The target is an inhibitor I9 domain-containing protein from leotiomyceta.

Target sequence: MSNRTKIRVTYDSLESYSSNGGNVSDIIEKDTGRPVAQTRSLPPFILPVELTESAITQLKAISGIKVEDVPNEENR

Starting antibody Fv, with heavy and light chains each numbered sequentially: VH: QVQLVQSGAEVKKPGASVKVSCKASGYTFTYFMMHWVRQAPGQGLEWVGWIYPKNGETFYAQKFRGRVTMTRDTSISTAYMELSRLRSDDTAVYYCARADPDYGSNVFDYWGRGTLVTVSS VL: QAVLTQPPSVSGAPGQRVTISCTGSSSNLGAVYIAHWYQQLPGTAPKLLIYGNKYRFSGVPDRFSGSKSGTSASLAITGLQAEDEADYYCQSGDRSLKAAVFGGGTQLTVL

Co-folded model of the target and the binder:
């Protein structure tokens, strides 16, 4: 059973969404087994999601997106 | 039911400009990015760029920056592509294509029939 | 020159299986990018066949299938029919060009 980390994935721009949105969605859906939870806006806001290290590594290979842990320190 | 109806064929001389239109129907025009793709005679597909009709934001392939302008008129659900300083190697069929966000950002689910632009002296 | 490499032509007899390859690089198919496939019948616009490497678009028969491995994607057509005679294009995103990139196209002849 792989550990999962809660991750915020953010598109830097409409251009980065246009270039990468299908790839980002594919990685997340394969890792979670569920459609990506995101808004209908462009660029979409992706709801924070628990991902394996494999998915996180794949997402970090994509330019134009931010891949950030959701840290407890920001919950004060 | 989704239709993309493009303007008719154009014949231009080198140095002129051309403006091709693409009228959308059967869906909410502002919800989908519109891409332009061209195909020279006997050649493959070449991506030109996109426009997001909701806010008018554009992004152009490097090859066309400085010569292409994409605009839209949301009141008539119409996208436009204008290419300036035409050369003979701009002769091509120009397609508009809708990017459907349900399949990802660069998946072109509906295409116009194309507009032939011929550049000859 | 096309960014993605496809064979210029392939052929097969009715009822046979053919495959069409699409080879990219580390900036597109070799990265995390996915492949899409379009069919272009003579004198018409392209139409979507396969998206997301393997998913058939609405109305596409199940004899069309797609796959991706490493830097290559493949379109397979089984049970070839005369109406399958067309040009086929693969497409991907490209991180370096920040663009949609196409293969050079493959002309399928059904003999």
């Amino acid at each position: 059973m792989s550990n999962r980390t809660k991750i915020r994935v953010t598109y830097d721009s409409l251009e980065s969404y246009s270039s990468n949105g299908g790839n980002v969605s594919d990685i997340i859906e394969k890792d979670t087994g569920r459609p990506v939870a995101q808004t209908r806006s462009l660029p979409p806001f992706i709801l924070p999601v628990e991902l394996t290290e494999s998915a996180i590594t794949q997402l970090k290979a994509i330019s134009g997106i931010k891949v950030e842990d959701v840290p407890n320190e920001e919950n004060r | 039911q989704v239709q993309l109806v493009q303007s008719g064929a154009e014949v231009k001389k080198p140095g002129a400009s051309v403006k091709v239109s693409c009228k959308a129907s059967g869906y909410t025009f502002t919800y989908f990015m519109m891409h332009w793709v061209r195909q020279a005679p006997g050649q493959g597909l070449e991506w030109v760029g996109w426009i997001y009709p909701k806010n008018g934001e554009t992004f152009y392939a490097q090859k066309f920056r400085g010569r292409v302008t994409m605009t839209r008129d949301t009141s008539i659900s119409t996208a436009y592509m204008e290419l300036s300083r035409l050369r003979s190697d701009d002769t091509a069929v120009y397609y508009c294509a809708r990017a459907d966000p349900d399949y990802g950002s660069n998946v072109f689910d509906y295409w116009g029939r194309g507009t032939l632009v011929t550049v000859s002296s | 020159q096309a960014v993605l490499t496809q064979p210029p032509s392939v052929s097969g007899a009715p009822g046979q299986r053919v495959t069409i390859s699409c080879t990219g690089s580390s900036s597109n198919l070799g990265a995390v990018y996915i492949a899409h496939w379009y069919q272009q019948l003579p004198g018409t616009a392209p139409k979507l066949l396969i998206y997301g490497n393997k998913y058939r678009f609405s109305g596409v028969p199940d004899r069309f299938s797609g796959s991706k491995s490493g830097t290559s994607a493949s379109l397979a057509i089984t049970g070839l029919q005369a109406e399958d005679e067309a040009d086929y294009y693969c497409q991907s995103g490209d991180r370096s060009l920040k663009a949609a990139v196409f293969g050079g196209g493959t002309q399928l002849t059904v003999l």

Every structure and binding outcome here is computed, and none is measured.

## Heavy Y52R

Does heavy Y52R improve binding over the starting design, our first reference?

Prediction: No, it is a large regression.

Heavy Y52, in CDR-H2, rests against target L14 on a helix and target L42 in a loop. With arginine there, the antibody has no reliable pose. A charged, flexible side chain is probably a poor substitute for a ring beside these leucines. The reference stays.

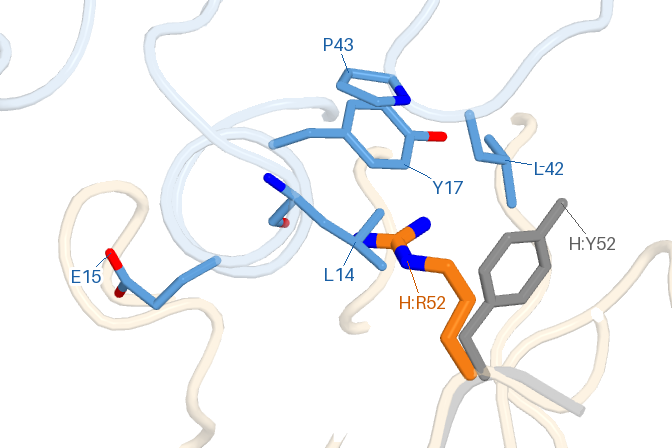
Heavy Y52R laid onto the earlier pose, with the old side chain gray, the new one orange, and target residues including L14 and L42 blue. In every panel, a dashed line is a polar contact in that particular model; some don't hold up in repeat predictions, and the text doesn't count them.

## Light K98S

Is it fair to say that light K98S outperforms the reference?

Prediction: No, it underperforms.

Light K98, in CDR-L3, lies against target E15. The serine mutant cannot be placed with confidence, so we can only infer the cause: a short, neutral side chain gives up both the reach and the positive charge that suit a glutamate. We keep the reference.

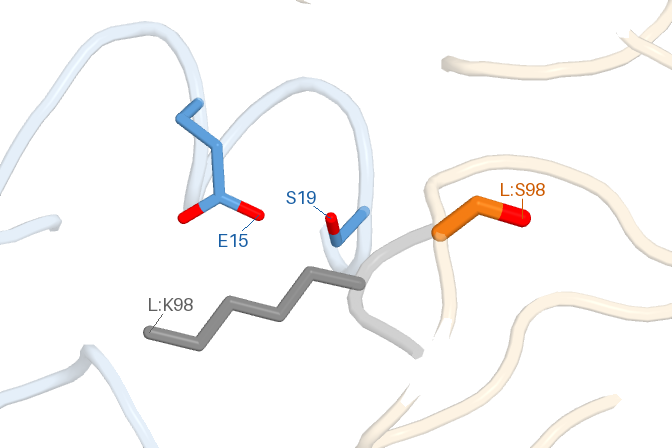
Light K98S laid onto the earlier pose, near target E15 and S19.

## Light V32S and K98R

Tighter or looser binding after light V32S and light K98R together?

Prediction: Tighter.

In CDR-L1, light V32 sits against target I27, Q58 and I62, whereas serine only grazes target N23, D26 and Q58. Light R98 turns lysine's contact with target E15 into a salt bridge. Meanwhile, a backbone hydrogen bond to target N23 passes from light I34 to light A31. The salt bridge is an appealing explanation, but the mutations arrive together and neither can claim the gain alone. Both enter the new reference.

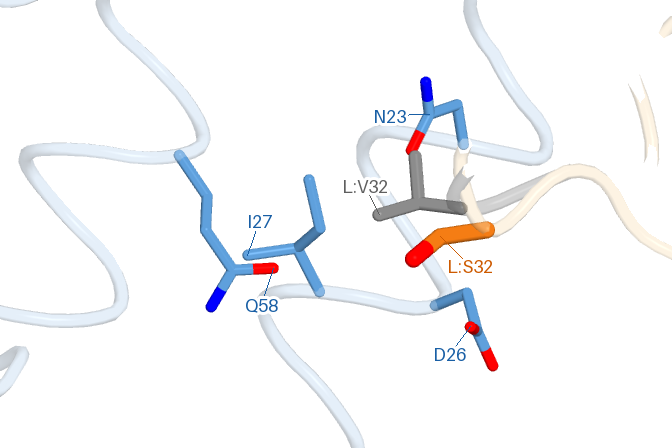
Light V32S, with the old binder laid onto the new pose, near target N23, D26, I27 and Q58.

## Heavy N106D and light S32T

Does combining heavy N106D with light S32T impair binding?

Prediction: Yes, severely.

Heavy N106, in CDR-H3, hydrogen-bonds to target S18, including its backbone, while light S32 merely brushes the target. The double mutant yields no trustworthy pose. Aspartate lacks asparagine's ability to donate a hydrogen bond to a backbone carbonyl, which could explain the loss, although the threonine may share the blame. Neither is kept.

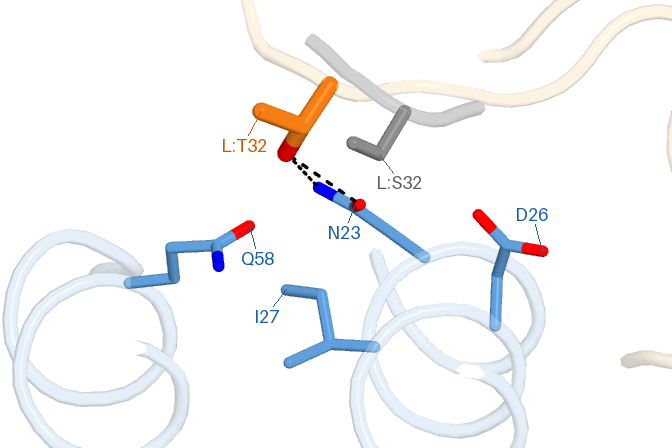
Light S32T beside target N23, D26, I27 and Q58.

## Light Y33L

Does light Y33L represent an improvement in binding?

Prediction: No, a major regression.

In the reference, light Y33 of CDR-L1 hydrogen-bonds to target N20 and the backbone of target S19, and leans on target N23. With leucine, the binding arrangement is uncertain. This polar stretch of helix seems to favor tyrosine's ring and hydroxyl over a purely aliphatic group. Tyrosine stays.

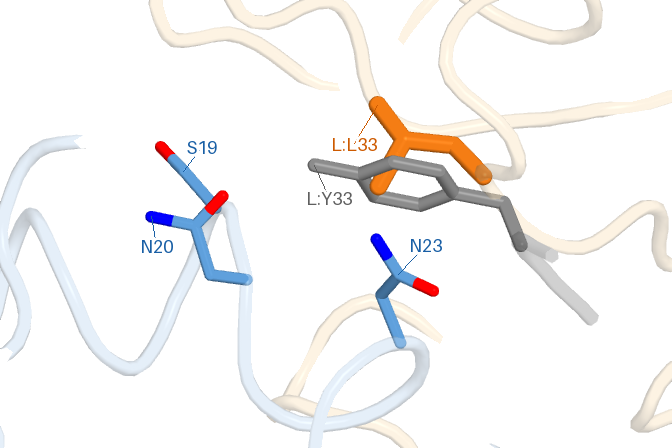
Light Y33L with target S19, N20 and N23.

## Heavy E57M

Can we say that heavy E57M outperforms the reference?

Prediction: No, it falls far short.

Heavy E57, in CDR-H2, touches target L14. Methionine might seem a natural partner for leucine, yet no convincing complex emerges. The contacts do not explain this result, and the mutation is dropped.

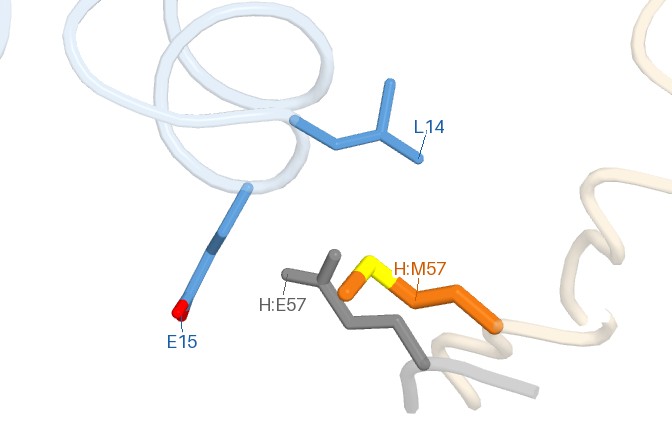
Heavy E57M next to target L14 and E15.

## Heavy Y52V

Tighter or looser after heavy Y52V?

Prediction: Much looser.

Tyrosine spans target L14 and L42, while the valine mutant has no dependable placement. Valine is hydrophobic but short and branched close to the backbone, so it probably cannot fill the same space. The reference is unchanged.

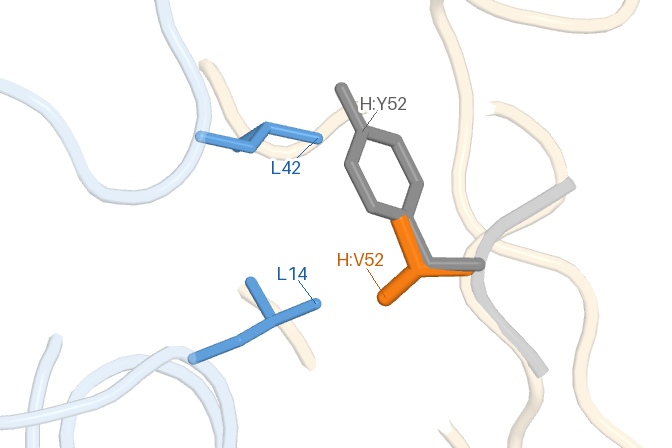
Heavy Y52V laid onto the earlier pose, with target L14 and L42.

## Heavy G104V

Does heavy G104V impair binding?

Prediction: Yes, binding is greatly impaired.

Heavy G104, in CDR-H3, hardly meets target Y17, yet valine leaves the pose unresolved. A residue can matter while making little contact. Glycine fits tight spaces and allows backbone angles that valine resists, and either property may count here. We retain glycine.

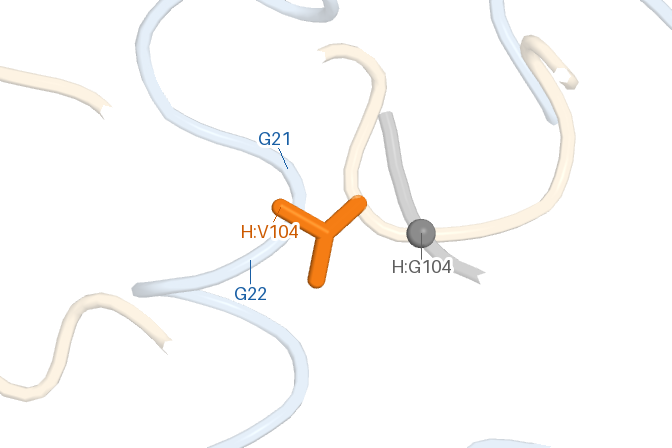
Heavy G104V laid onto the earlier pose, near target G21 and G22.

## Light S32G

Is light S32G an improvement?

Prediction: No, binding is neither better nor worse.

Light S32 skims target N23, D26 and Q58, and glycine keeps only a faint contact with target N23. The serine side chain therefore appears to contribute little. With nothing gained, serine remains in the reference.

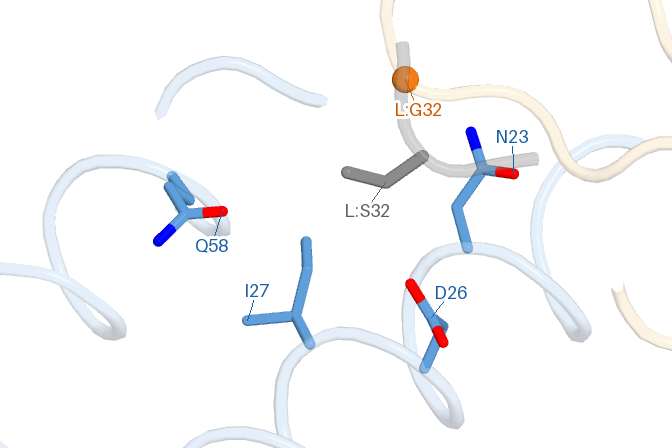
Light S32G near target N23, D26, I27 and Q58.

## Heavy S105P

Is it true that heavy S105P outperforms the reference?

Prediction: Yes, it does.

Heavy S105, in CDR-H3, contacts target Y17 and S18 and hydrogen-bonds to their backbone. Proline gives up those bonds but lies along target Y17, S18, G21 and G22. Elsewhere, light Y55 in CDR-L2 gains a hydrogen bond to target E29. Glycines leave a helix surface open to close approach, which plausibly suits the compact ring, and proline may also steady the antibody loop. This mutant becomes the reference.

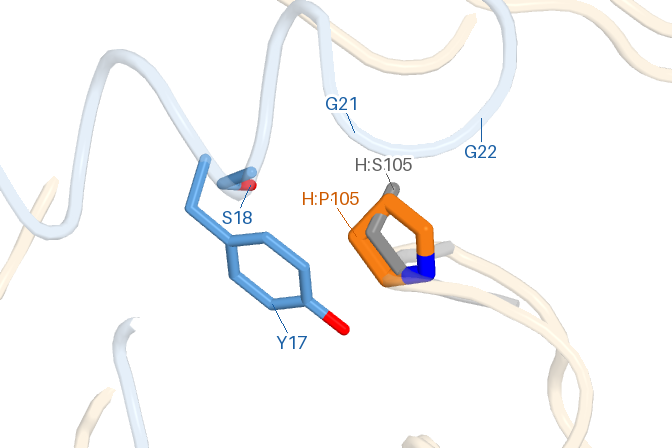
Heavy S105P with target Y17, S18, G21 and G22.

## Heavy Y52I

Does heavy Y52I make binding tighter or looser?

Prediction: Looser.

Isoleucine reaches target L14 and L42, as tyrosine does. However, heavy M33 loses touch with target L14, and heavy P105 with target G22. The branched side chain may seat the target differently, at a cost to packing elsewhere. We keep tyrosine.

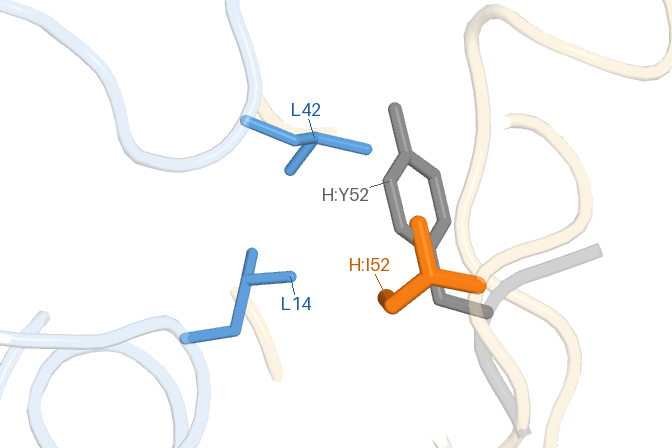
Heavy Y52I beside target L14 and L42.

## Light G93F

Does light G93F impair binding?

Prediction: No, it improves binding.

Light G93, in CDR-L3, makes no lasting contact with the target. Phenylalanine extends to target S19 on the helix, probably filling space that was empty. Compare heavy G104: whether a glycine can be replaced depends on its surroundings. Light F93 joins the reference.

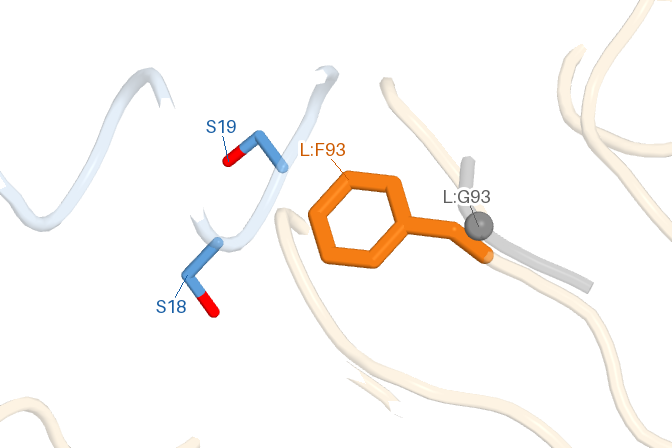
Light G93F with target S18 and S19.

## Heavy G104F and light I34Y

Do heavy G104F and light I34Y together improve binding?

Prediction: No, they bring a steep regression.

Light I34, in CDR-L1, fits against target G22 and D26, and heavy G104 just grazes target Y17. With aromatic rings at both positions, no credible pose is found. Crowding is plausible and would agree with heavy G104V, but we cannot separate the two mutations. Both are set aside.

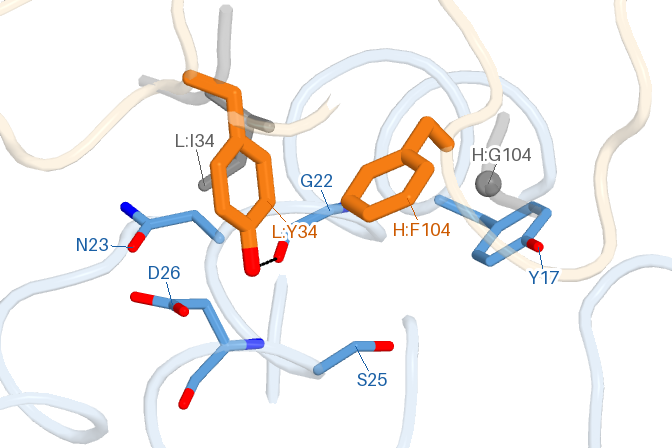
Light I34Y and heavy G104F with target Y17, G22, N23, S25 and D26.

## Heavy W50R

Would you say that heavy W50R outperforms the reference?

Prediction: No, it underperforms by a wide margin.

Heavy W50, in CDR-H2, covers target L14, E15 and S18 and hydrogen-bonds to that serine. Arginine trades all this for a salt bridge with target E15. Light F93 gains contact with target S18, but heavy M33 parts from target L42, heavy F59 parts from target E15, and light Y33 loses its hydrogen bond to target N20. The new charge pair apparently cannot repay these losses, perhaps because light R98 already serves that glutamate. Tryptophan stays.

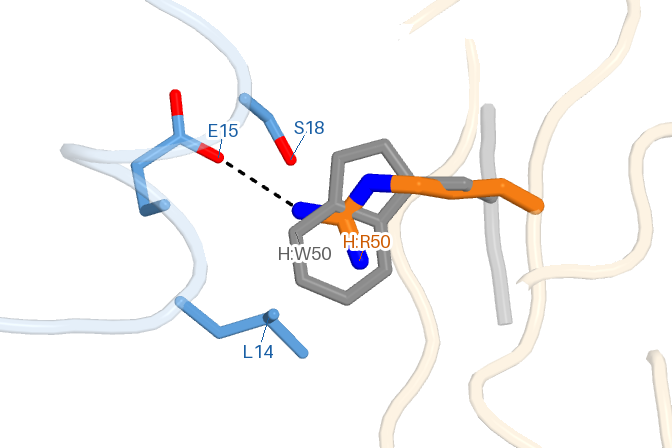
Heavy W50R with target L14, E15 and S18.

## Light F93H

Tighter or looser after light F93H?

Prediction: Neither, really.

Histidine preserves phenylalanine's packing against target S19 and adds a hydrogen bond to it. Burying a polar group costs interactions with water, which may cancel the benefit. Either ring seems to serve, and the reference keeps phenylalanine.

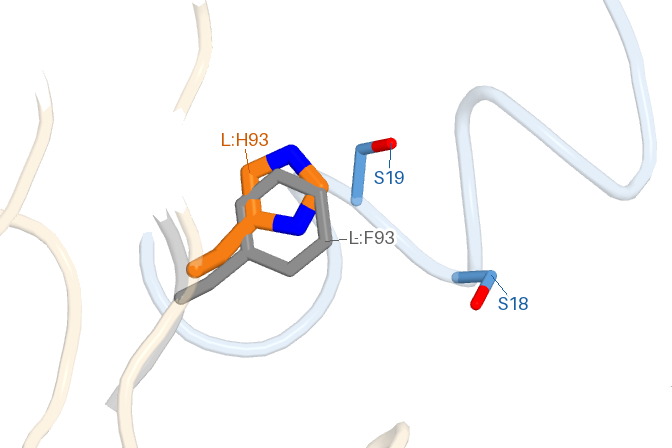
Light F93H beside target S18 and S19.

## Heavy Y52W

Does heavy Y52W impair binding?

Prediction: Yes, binding is impaired.

Tryptophan meets target L14 and L42 just as tyrosine does, so the contacts alone do not account for the decline. Taken with arginine, valine and isoleucine, it suggests a site particular about size and shape. Tyrosine remains.

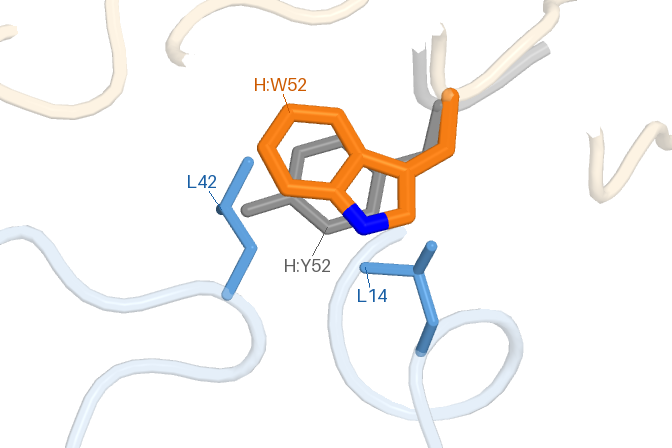
Heavy Y52W with target L14 and L42.

## What the predictions favor

The best design carries heavy S105P with light V32S, G93F and K98R. It is predicted to bind far better than the start, with moderate confidence in the modelled interface.

Its sequence: VH: QVQLVQSGAEVKKPGASVKVSCKASGYTFTYFMMHWVRQAPGQGLEWVGWIYPKNGETFYAQKFRGRVTMTRDTSISTAYMELSRLRSDDTAVYYCARADPDYGPNVFDYWGRGTLVTVSS VL: QAVLTQPPSVSGAPGQRVTISCTGSSSNLGASYIAHWYQQLPGTAPKLLIYGNKYRFSGVPDRFSGSKSGTSASLAITGLQAEDEADYYCQSFDRSLRAAVFGGGTQLTVL

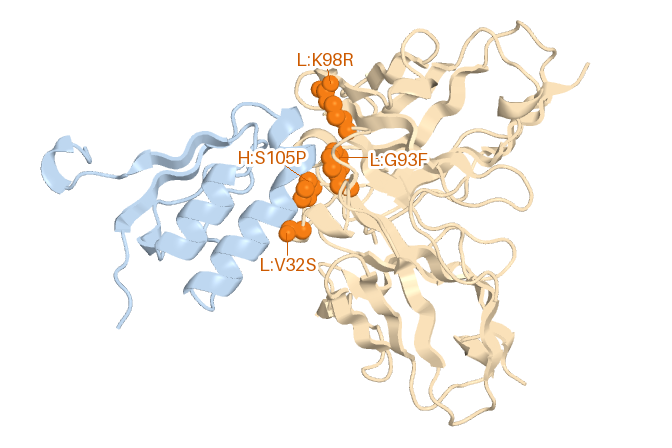
The whole final complex, with the target pale blue, the binder pale orange, and side chains that differ from the start as orange spheres.

What, then, does this target want? Around target L14, E15 and L42, the predictions favor aromatic packing from heavy W50 and Y52, with heavy M33 and F59 alongside and glutamate retained at heavy 57. Along target Y17 to N23, they favor a close fit: glycine at heavy 104, proline at heavy 105, a phenylalanine or histidine ring at light 93, and tyrosine at light 33. Heavy N106 and light I34 also engage this stretch, though neither is tested alone, and light 32 accepts serine or glycine.

The modelled polar partners include light R98 for target E15, light Y55 for target E29, and heavy D102 for target R40, the last two untested by mutation. The predictions argue against arginine at heavy 50 or 52, serine at light 98, leucine at light 33 and bulk at heavy 104. Above all, they favor preserving a snug fit, since an added salt bridge or hydrogen bond does not by itself make a better design.